The target was a protein from Caulifigura coniformis annotated as a nickel uptake substrate-specific transmembrane region, possibly a single domain of it. The binding site consisted mainly of strands and their neighboring loops, with a tryptophan contributed by a helix.

Target sequence: MGVNIPMQSAFRTRPGAAATLALAAFMIAGCSSEDPWKKNRPPVYTTTGIVEVDGRPIEGVTVLFQPVDADKGKPGTAVTDRNGAFTAQTFDPGDGLTEGTHRVSLSKTVMLDKQGNEVKEIREPGDAKETHMIAKKFGAFETSGIEVQIKSDGSNELETFKVTGR

Starting binder, a 78-residue minibinder: MMKFIVYYFKFRQLIVAARYSEDAKEKLFDKFIAEVSKSGELSDRELAAFKEEAKKLVESDNPSNFKINFHEIIRRLR

Modelled complex:
């Protein structure tokens, strides 16, 4: 792979690595000032969960978390994997959610053909229908009826979100 | 910010569903941008930023990628 140089060219394994370690020790003393955006982030706490739609884990569900106290909390996001499991993000992948109560919304939209199969290719405007795989009430914070409490005393393993399809 | 995030993920789901057809993605982009614009829920600056991020999804080989920092995007608009 002659064109990809980022990691091979990052000099992490070269003689400069020892000098880089000395520079890293120097930079540890001041590293918090390199990115003030990251320095001023509220704490986040690892948060995981599972989504089941009509009793089945479903991949690709978008899970959104709206803090009830917008002054203290930050919005969070997640997408379920093949097992219907998710790890929430606020700032960086998998970093978790801010402490407090969050309203939750759940949604998944797919394009289906007239036979109910997921469309791989749309050639004409009538070939596929946008279909919500989860009942629409769960897709809005105000109607989902789902709230979670995020605690600062460890990781948060949420109760499974059990919702209906349509 | 929250409306931006909601619209982004809604659009992403559509693009993931239509990712094998460039024509479908283009039509969805035009239709979705028009709907977001008509809603009035995003400022002109937020809408412009949304269009940029939505184009990245249309052009992406892997639109399921979560490597977007909404807080940085919104911070730049201030």
């Amino acid at each position: 792979m002659g064109v990809n140089i980022p990691m091979q060219s990052a000099f992490r394994t070269r003689p400069g690595a020892a000098a880089t370690l000395a520079l890293a020790a120097f930079m540890i003393a001041g590293c918090s000032s390199e990115d003030p955006w990251k320095k001023n982030r509220p704490p986040v706490y690892t948060t995981t969960g599972i989504v089941e739609v009509d009793g089945r884990p479903i991949e690709g569900v978008t899970v959104l978390f709206q803090p009830v106290d917008a002054d203290k909390g930050k919005p969070g996001t997640a997408v379920t994997d093949r097992n219907g499991a998710f790890t929430a993000q606020t700032f960086d992948p998998g970093d978790g959610l801010t402490e407090g109560t969050h309203r939750v919304s759940l949604s998944k939209t797919v394009m289906l053909d007239k036979q109910g199969n997921e469309v791989k290719e749309i050639r004409e405007p009538g070939d596929a229908k946008e279909t919500h795989m989860i009942a629409k009430k769960f897709g809005a914070f105000e109607t989902s009826g789902i709230e979670v409490q995020i605690k600062s005393d460890g990781s948060n393993e949420l109760e499974t979100f059990k919702v209906t399809g349509r | 910010m929250m409306k931006f995030i909601v619209y982004y993920f809604k659009f992403r789901q559509l693009i993931v569903a239509a990712r094998y057809s460039e024509d479908a993605k283009e039509k969805l982009f035009d239709k979705f941008i028009a709907e977001v614009s008509k809603s009035g829920e995003l400022s002109d600056r937020e809408l412009a930023a949304f269009k940029e991020e939505a184009k990245k999804l249309v052009e992406s080989d892997n639109p399921s990628n979560f490597k977007i920092n909404f807080h940085e995007i919104i911070r730049r608009l201030r």

All structures and changes in binding described here came from calculation, not experiment. Each mutant was made from the best design so far, termed the reference, and compared with it.

The first mutant combined M2N and Y20E. In the binder's first helix, M2 rested against target Q66, P75 and F141, while loop residue Y20 grazed target K120. The predicted effect was strongly negative, and no reliable pose emerged. Asparagine may have covered the proline and phenylalanine rings poorly, although Y20E could also have contributed.

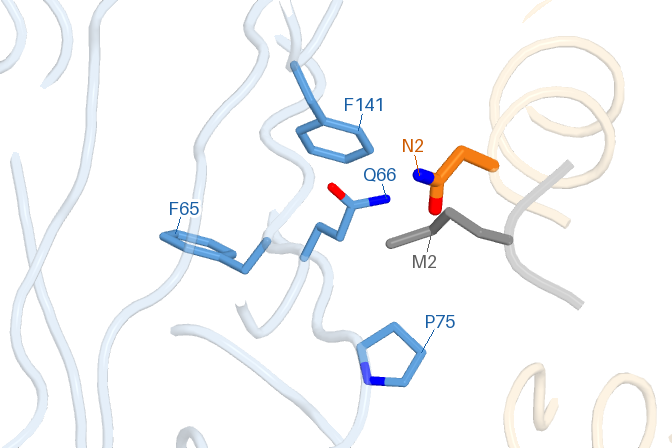
M2N beside target Q66, P75 and F141, with the old side chain gray, the new one orange and target residues blue. Here and below, any dashes link polar atoms that lie close in one sampled model; the discussion ignores those that don't recur across predictions.

M2R altered the same contact and was paired with F66L, at a loop position that only brushed target T77 and Q89. The calculation heavily disfavored this mutant and could not place it with confidence. Both replacements of M2 were polar, suggesting a need for hydrophobic contact, though neither was tested alone.

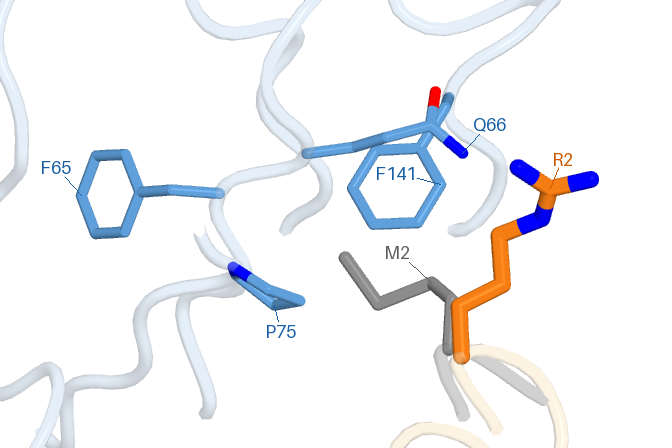
M2R, laid onto the earlier pose, near target Q66, P75 and F141.

H71N and I74L lay in the binder's fourth helix, where H71 contacted target W37, K74, P75, T90 and F91, and I74 had no stable partner. This mutant was predicted to bind more tightly and became the reference. N71 hydrogen-bonded to the backbone of target P75 and T90, while L74 still made no steady contact. The small amide probably suited these backbone groups better than a histidine ring, outweighing a hydrogen bond lost between binder S21 and target I122.

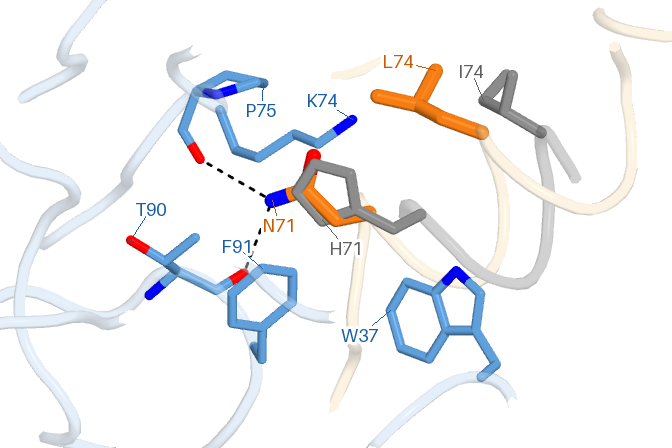
H71N and I74L with target W37, K74, P75, T90 and F91.

Q13E was next combined with K67Y. Q13, in the first helix, hydrogen-bonded to the backbone of target T109, whereas loop residue K67 had no lasting contact. Predicted binding was much weaker. Without a trustworthy pose, the loss could not be assigned to either substitution.

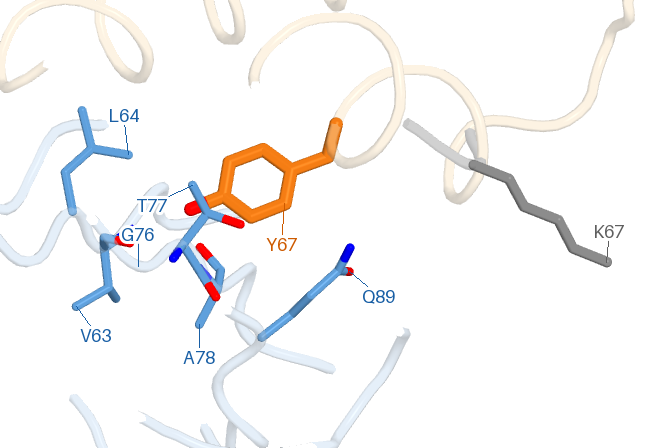
K67Y, laid onto the earlier pose, near target L64, T77 and Q89.

K67Y was also paired with R75S, in the fourth helix, where R75 lay against target W37. The effect on predicted binding was sharply negative, and the pose was uncertain. Serine was presumably too short to cover the tryptophan, but its share of the loss was unknown.

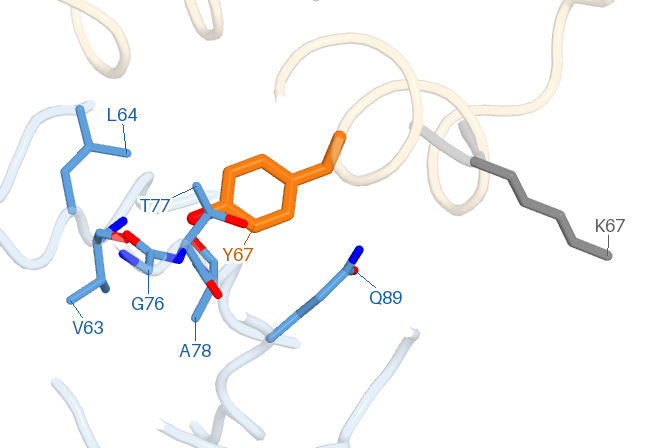
K67Y from the mutant containing R75S, laid onto the earlier pose, near target L64, T77 and Q89.

Another mutant joined Q13E and K67Y with A17S. A17, in the first helix, touched target I122 and shared a backbone hydrogen bond with it. The combination was strongly disfavored by the calculation. In a shifted pose, E13 hydrogen-bonded to target S107 and T109, Y67 bonded to target K74, and S17 made only glancing contacts. Binder I68 and N69 lost their hydrogen bonds to target Q89 and F91, but the contacts alone did not explain so large a drop.

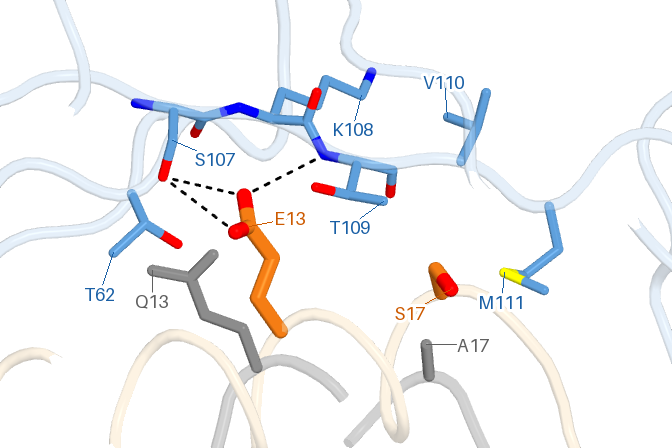
Q13E and A17S near target S107, T109 and M111, with the old binder laid onto the new pose.

A24S changed a second-helix residue resting on target R123, and the accompanying L74I restored isoleucine at a position without a steady partner. The mutant was predicted to bind far more weakly and had no dependable pose. Either a polar group at position 24 or altered helix packing at position 74 could have been responsible.

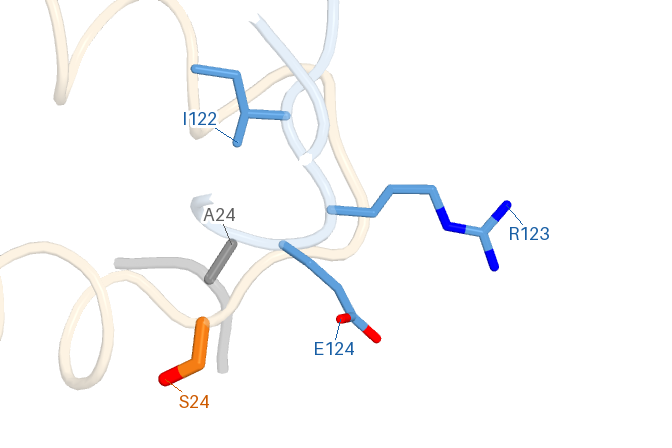
A24S, laid onto the earlier pose, near target I122, R123 and E124.

Q13E, again replacing the glutamine against target T109, was then paired with F29K, at a second-helix position with no stable target contact. The calculation favored this mutant, and both substitutions were carried forward. The pose shifted, and E13 hydrogen-bonded to target T62, S107 and T109, three hydroxyl-bearing residues well suited to a carboxylate. Binder R19 gained a backbone bond to target K120, while K29 found no partner. Because Q13E had fared poorly alongside K67Y, its value apparently depended on context.

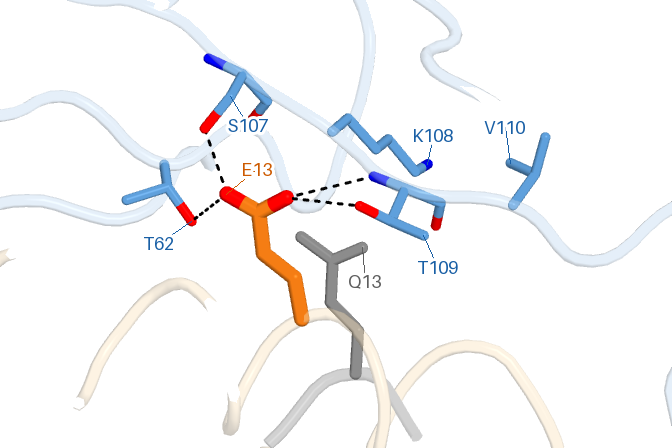
Q13E with target T62, S107 and T109.

I5F and E13S changed two first-helix residues, I5 against target P75 and E13 within the hydroxyl cluster. A large negative effect was predicted, with no credible pose. Serine probably could not span the cluster, and phenylalanine may have crowded the proline.

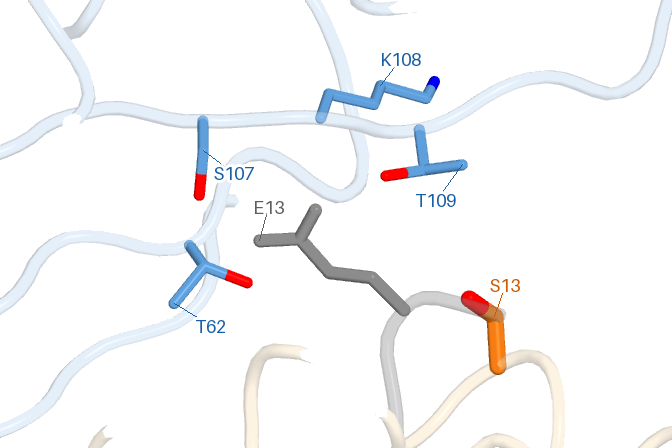
E13S, laid onto the earlier pose, near target T62, S107 and T109.

R12A, E13K and A24F were introduced together. R12 had touched target V79, E13 the hydroxyl cluster, and A24 target E124 and P125. Much weaker binding was predicted, and the binder's position was unresolved. Lysine could not accept hydrogen bonds as glutamate had, although the truncation at position 12 and the added bulk at 24 were also plausible causes.

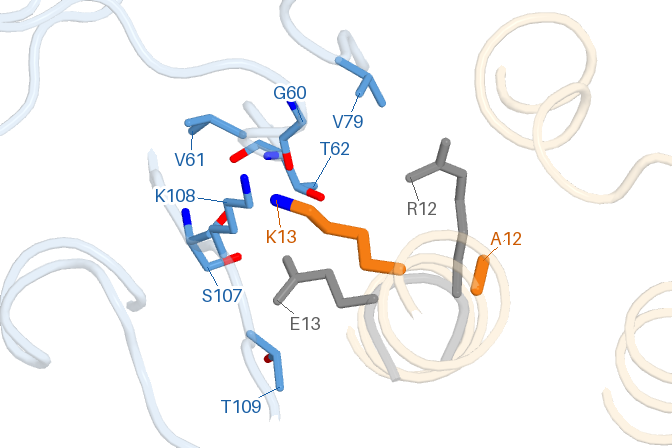
E13K and R12A, laid onto the earlier pose, near target T62, V79, S107 and T109.

R12H and Y20F replaced the residues lying on target V79 and I122, respectively. The predicted effect was negative. As the pose shifted, F20 reached target M111 as well as I122, but H12 held no steady contact. The extra hydrophobic packing apparently did not compensate for losing arginine's reach or the tyrosine hydroxyl.

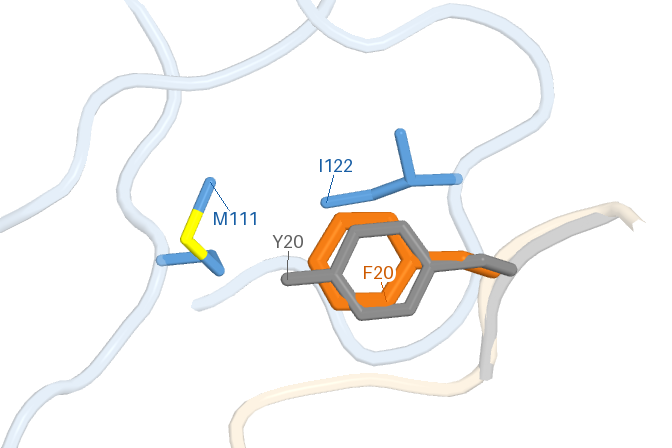
Y20F with target M111 and I122.

A17H was combined with R78V, at positions contacting target M111 and W37, respectively. The calculation disfavored the pair. H17 hydrogen-bonded to the backbone of target G60 and touched K108, T109 and V110, while V78 lost the tryptophan. The larger residue at position 17 may have displaced the helix, since binder R12 and E13 no longer packed against target V79 and T62.

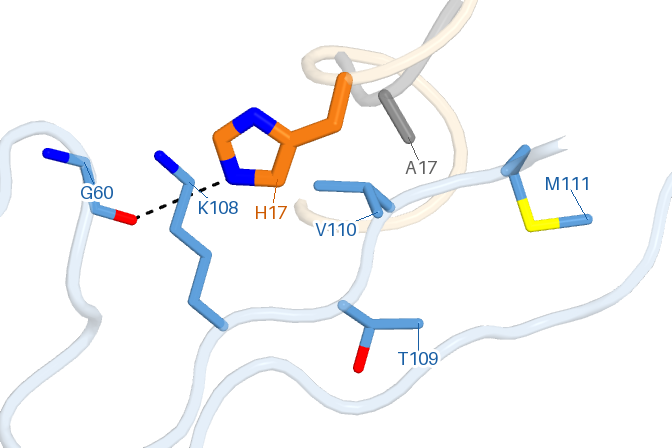
A17H with target G60, K108, T109 and V110.

L14G and A18Y altered a first-helix residue touching target E130 and a loop residue touching target K120 and I122. This mutant was predicted to bind much more weakly. Y18 made extensive contacts, including hydrogen bonds to target M111 and E118, but G14 lost its partner, the pose moved, and binder E13 lost its bond to target S107. Glycine may have destabilized the helix, or tyrosine may have pushed it aside.

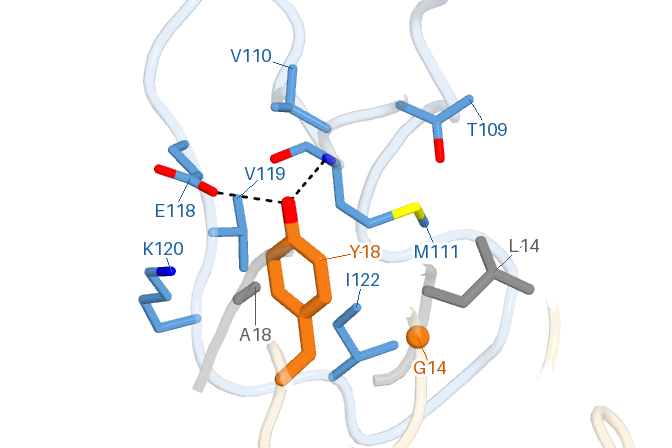
A18Y and L14G near target M111, E118, K120 and I122.

K67Y, I68V and F70M covered the entry to the fourth helix. K67 had no steady partner, I68 grazed target Q89, and F70 lay on target T77 and Q89. The predicted effect was positive, making this mutant the reference. In the shifted pose, Y67 packed against target P93, and binder V68, N69 and N71 hydrogen-bonded to target Q89, F91 and P75, respectively, while M70 had no stable contact. Slimmer residues at 68 and 70 may have let the loop settle and accommodate a tyrosine previously seen only in disfavored mutants.

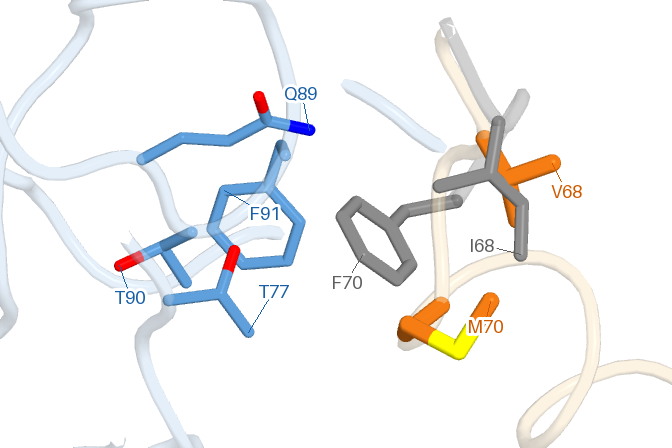
F70M and I68V near target T77, Q89, T90 and F91.

E13R, R19E and R75K changed the glutamate in the hydroxyl cluster, an arginine salt-bridged to target E121, and the arginine on target W37. Binding was predicted to weaken. R13 hydrogen-bonded only to target T109, E19 placed a like charge near target E121, and K75 scarcely reached the tryptophan. Each change could have contributed.

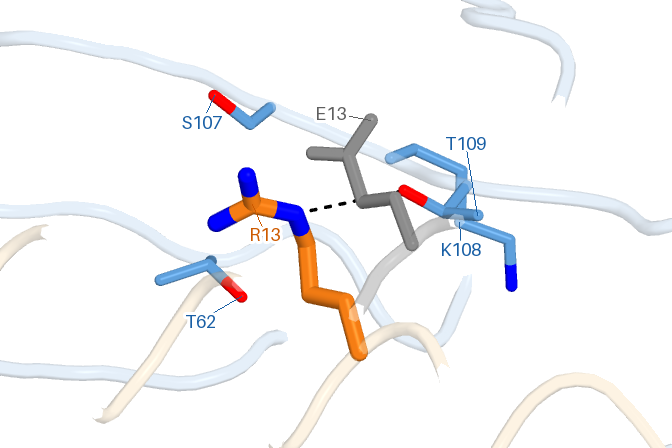
E13R with target T62, S107, K108 and T109.

R19Q and R75M revisited the arginines contacting target E121 and W37. The predicted effect was essentially neutral, and the reference was retained. Q19 lost the salt bridge but kept its backbone bonds to target K120 and I122, and M75 still lay on the tryptophan. Neither positive charge therefore seemed essential.

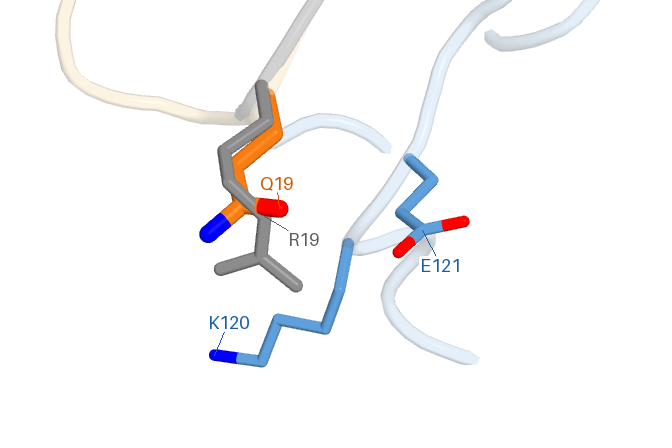
R19Q with target K120 and E121.

The best design carried Q13E, F29K, K67Y, I68V, F70M, H71N and I74L. It had a confidently modelled interface and was predicted to bind far more tightly than the starting binder.

Final sequence: MMKFIVYYFKFRELIVAARYSEDAKEKLKDKFIAEVSKSGELSDRELAAFKEEAKKLVESDNPSNFYVNMNEILRRLR

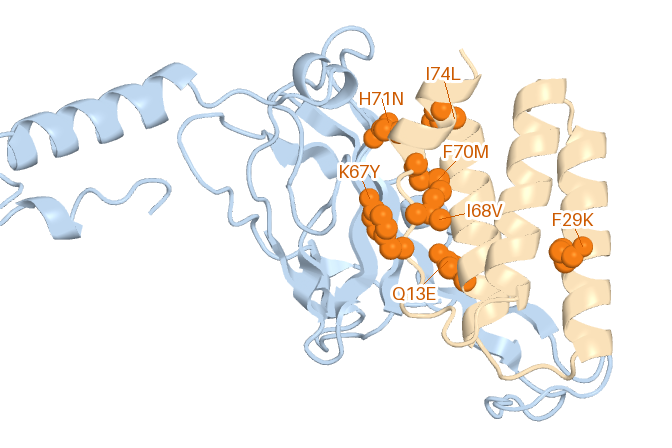
The final complex, with the target pale blue, the binder pale orange and side chains differing from the start as orange spheres.

Although no substitution was tested alone, the predictions favored a first helix with hydrophobic M2, I5 and F9 over target P75, F141 and L64, and glutamate at position 13 facing target T62, S107 and T109. They also favored backbone pairing of binder residues 19 and 21 with target K120 and I122. At the other end of the site, the preferred design had a compact loop bonding to target Q89 and F91, tyrosine at 67 on target P93, and asparagine at 71 against the target backbone. Position 75 appeared to need a side chain able to cover target W37, such as arginine or methionine. The calculations disfavored mutants with polar residues at 2, shorter residues at 12, serine or a positive charge at 13, glycine at 14, a negative charge at 19, or anything tried in place of alanine at 17, 18 and 24.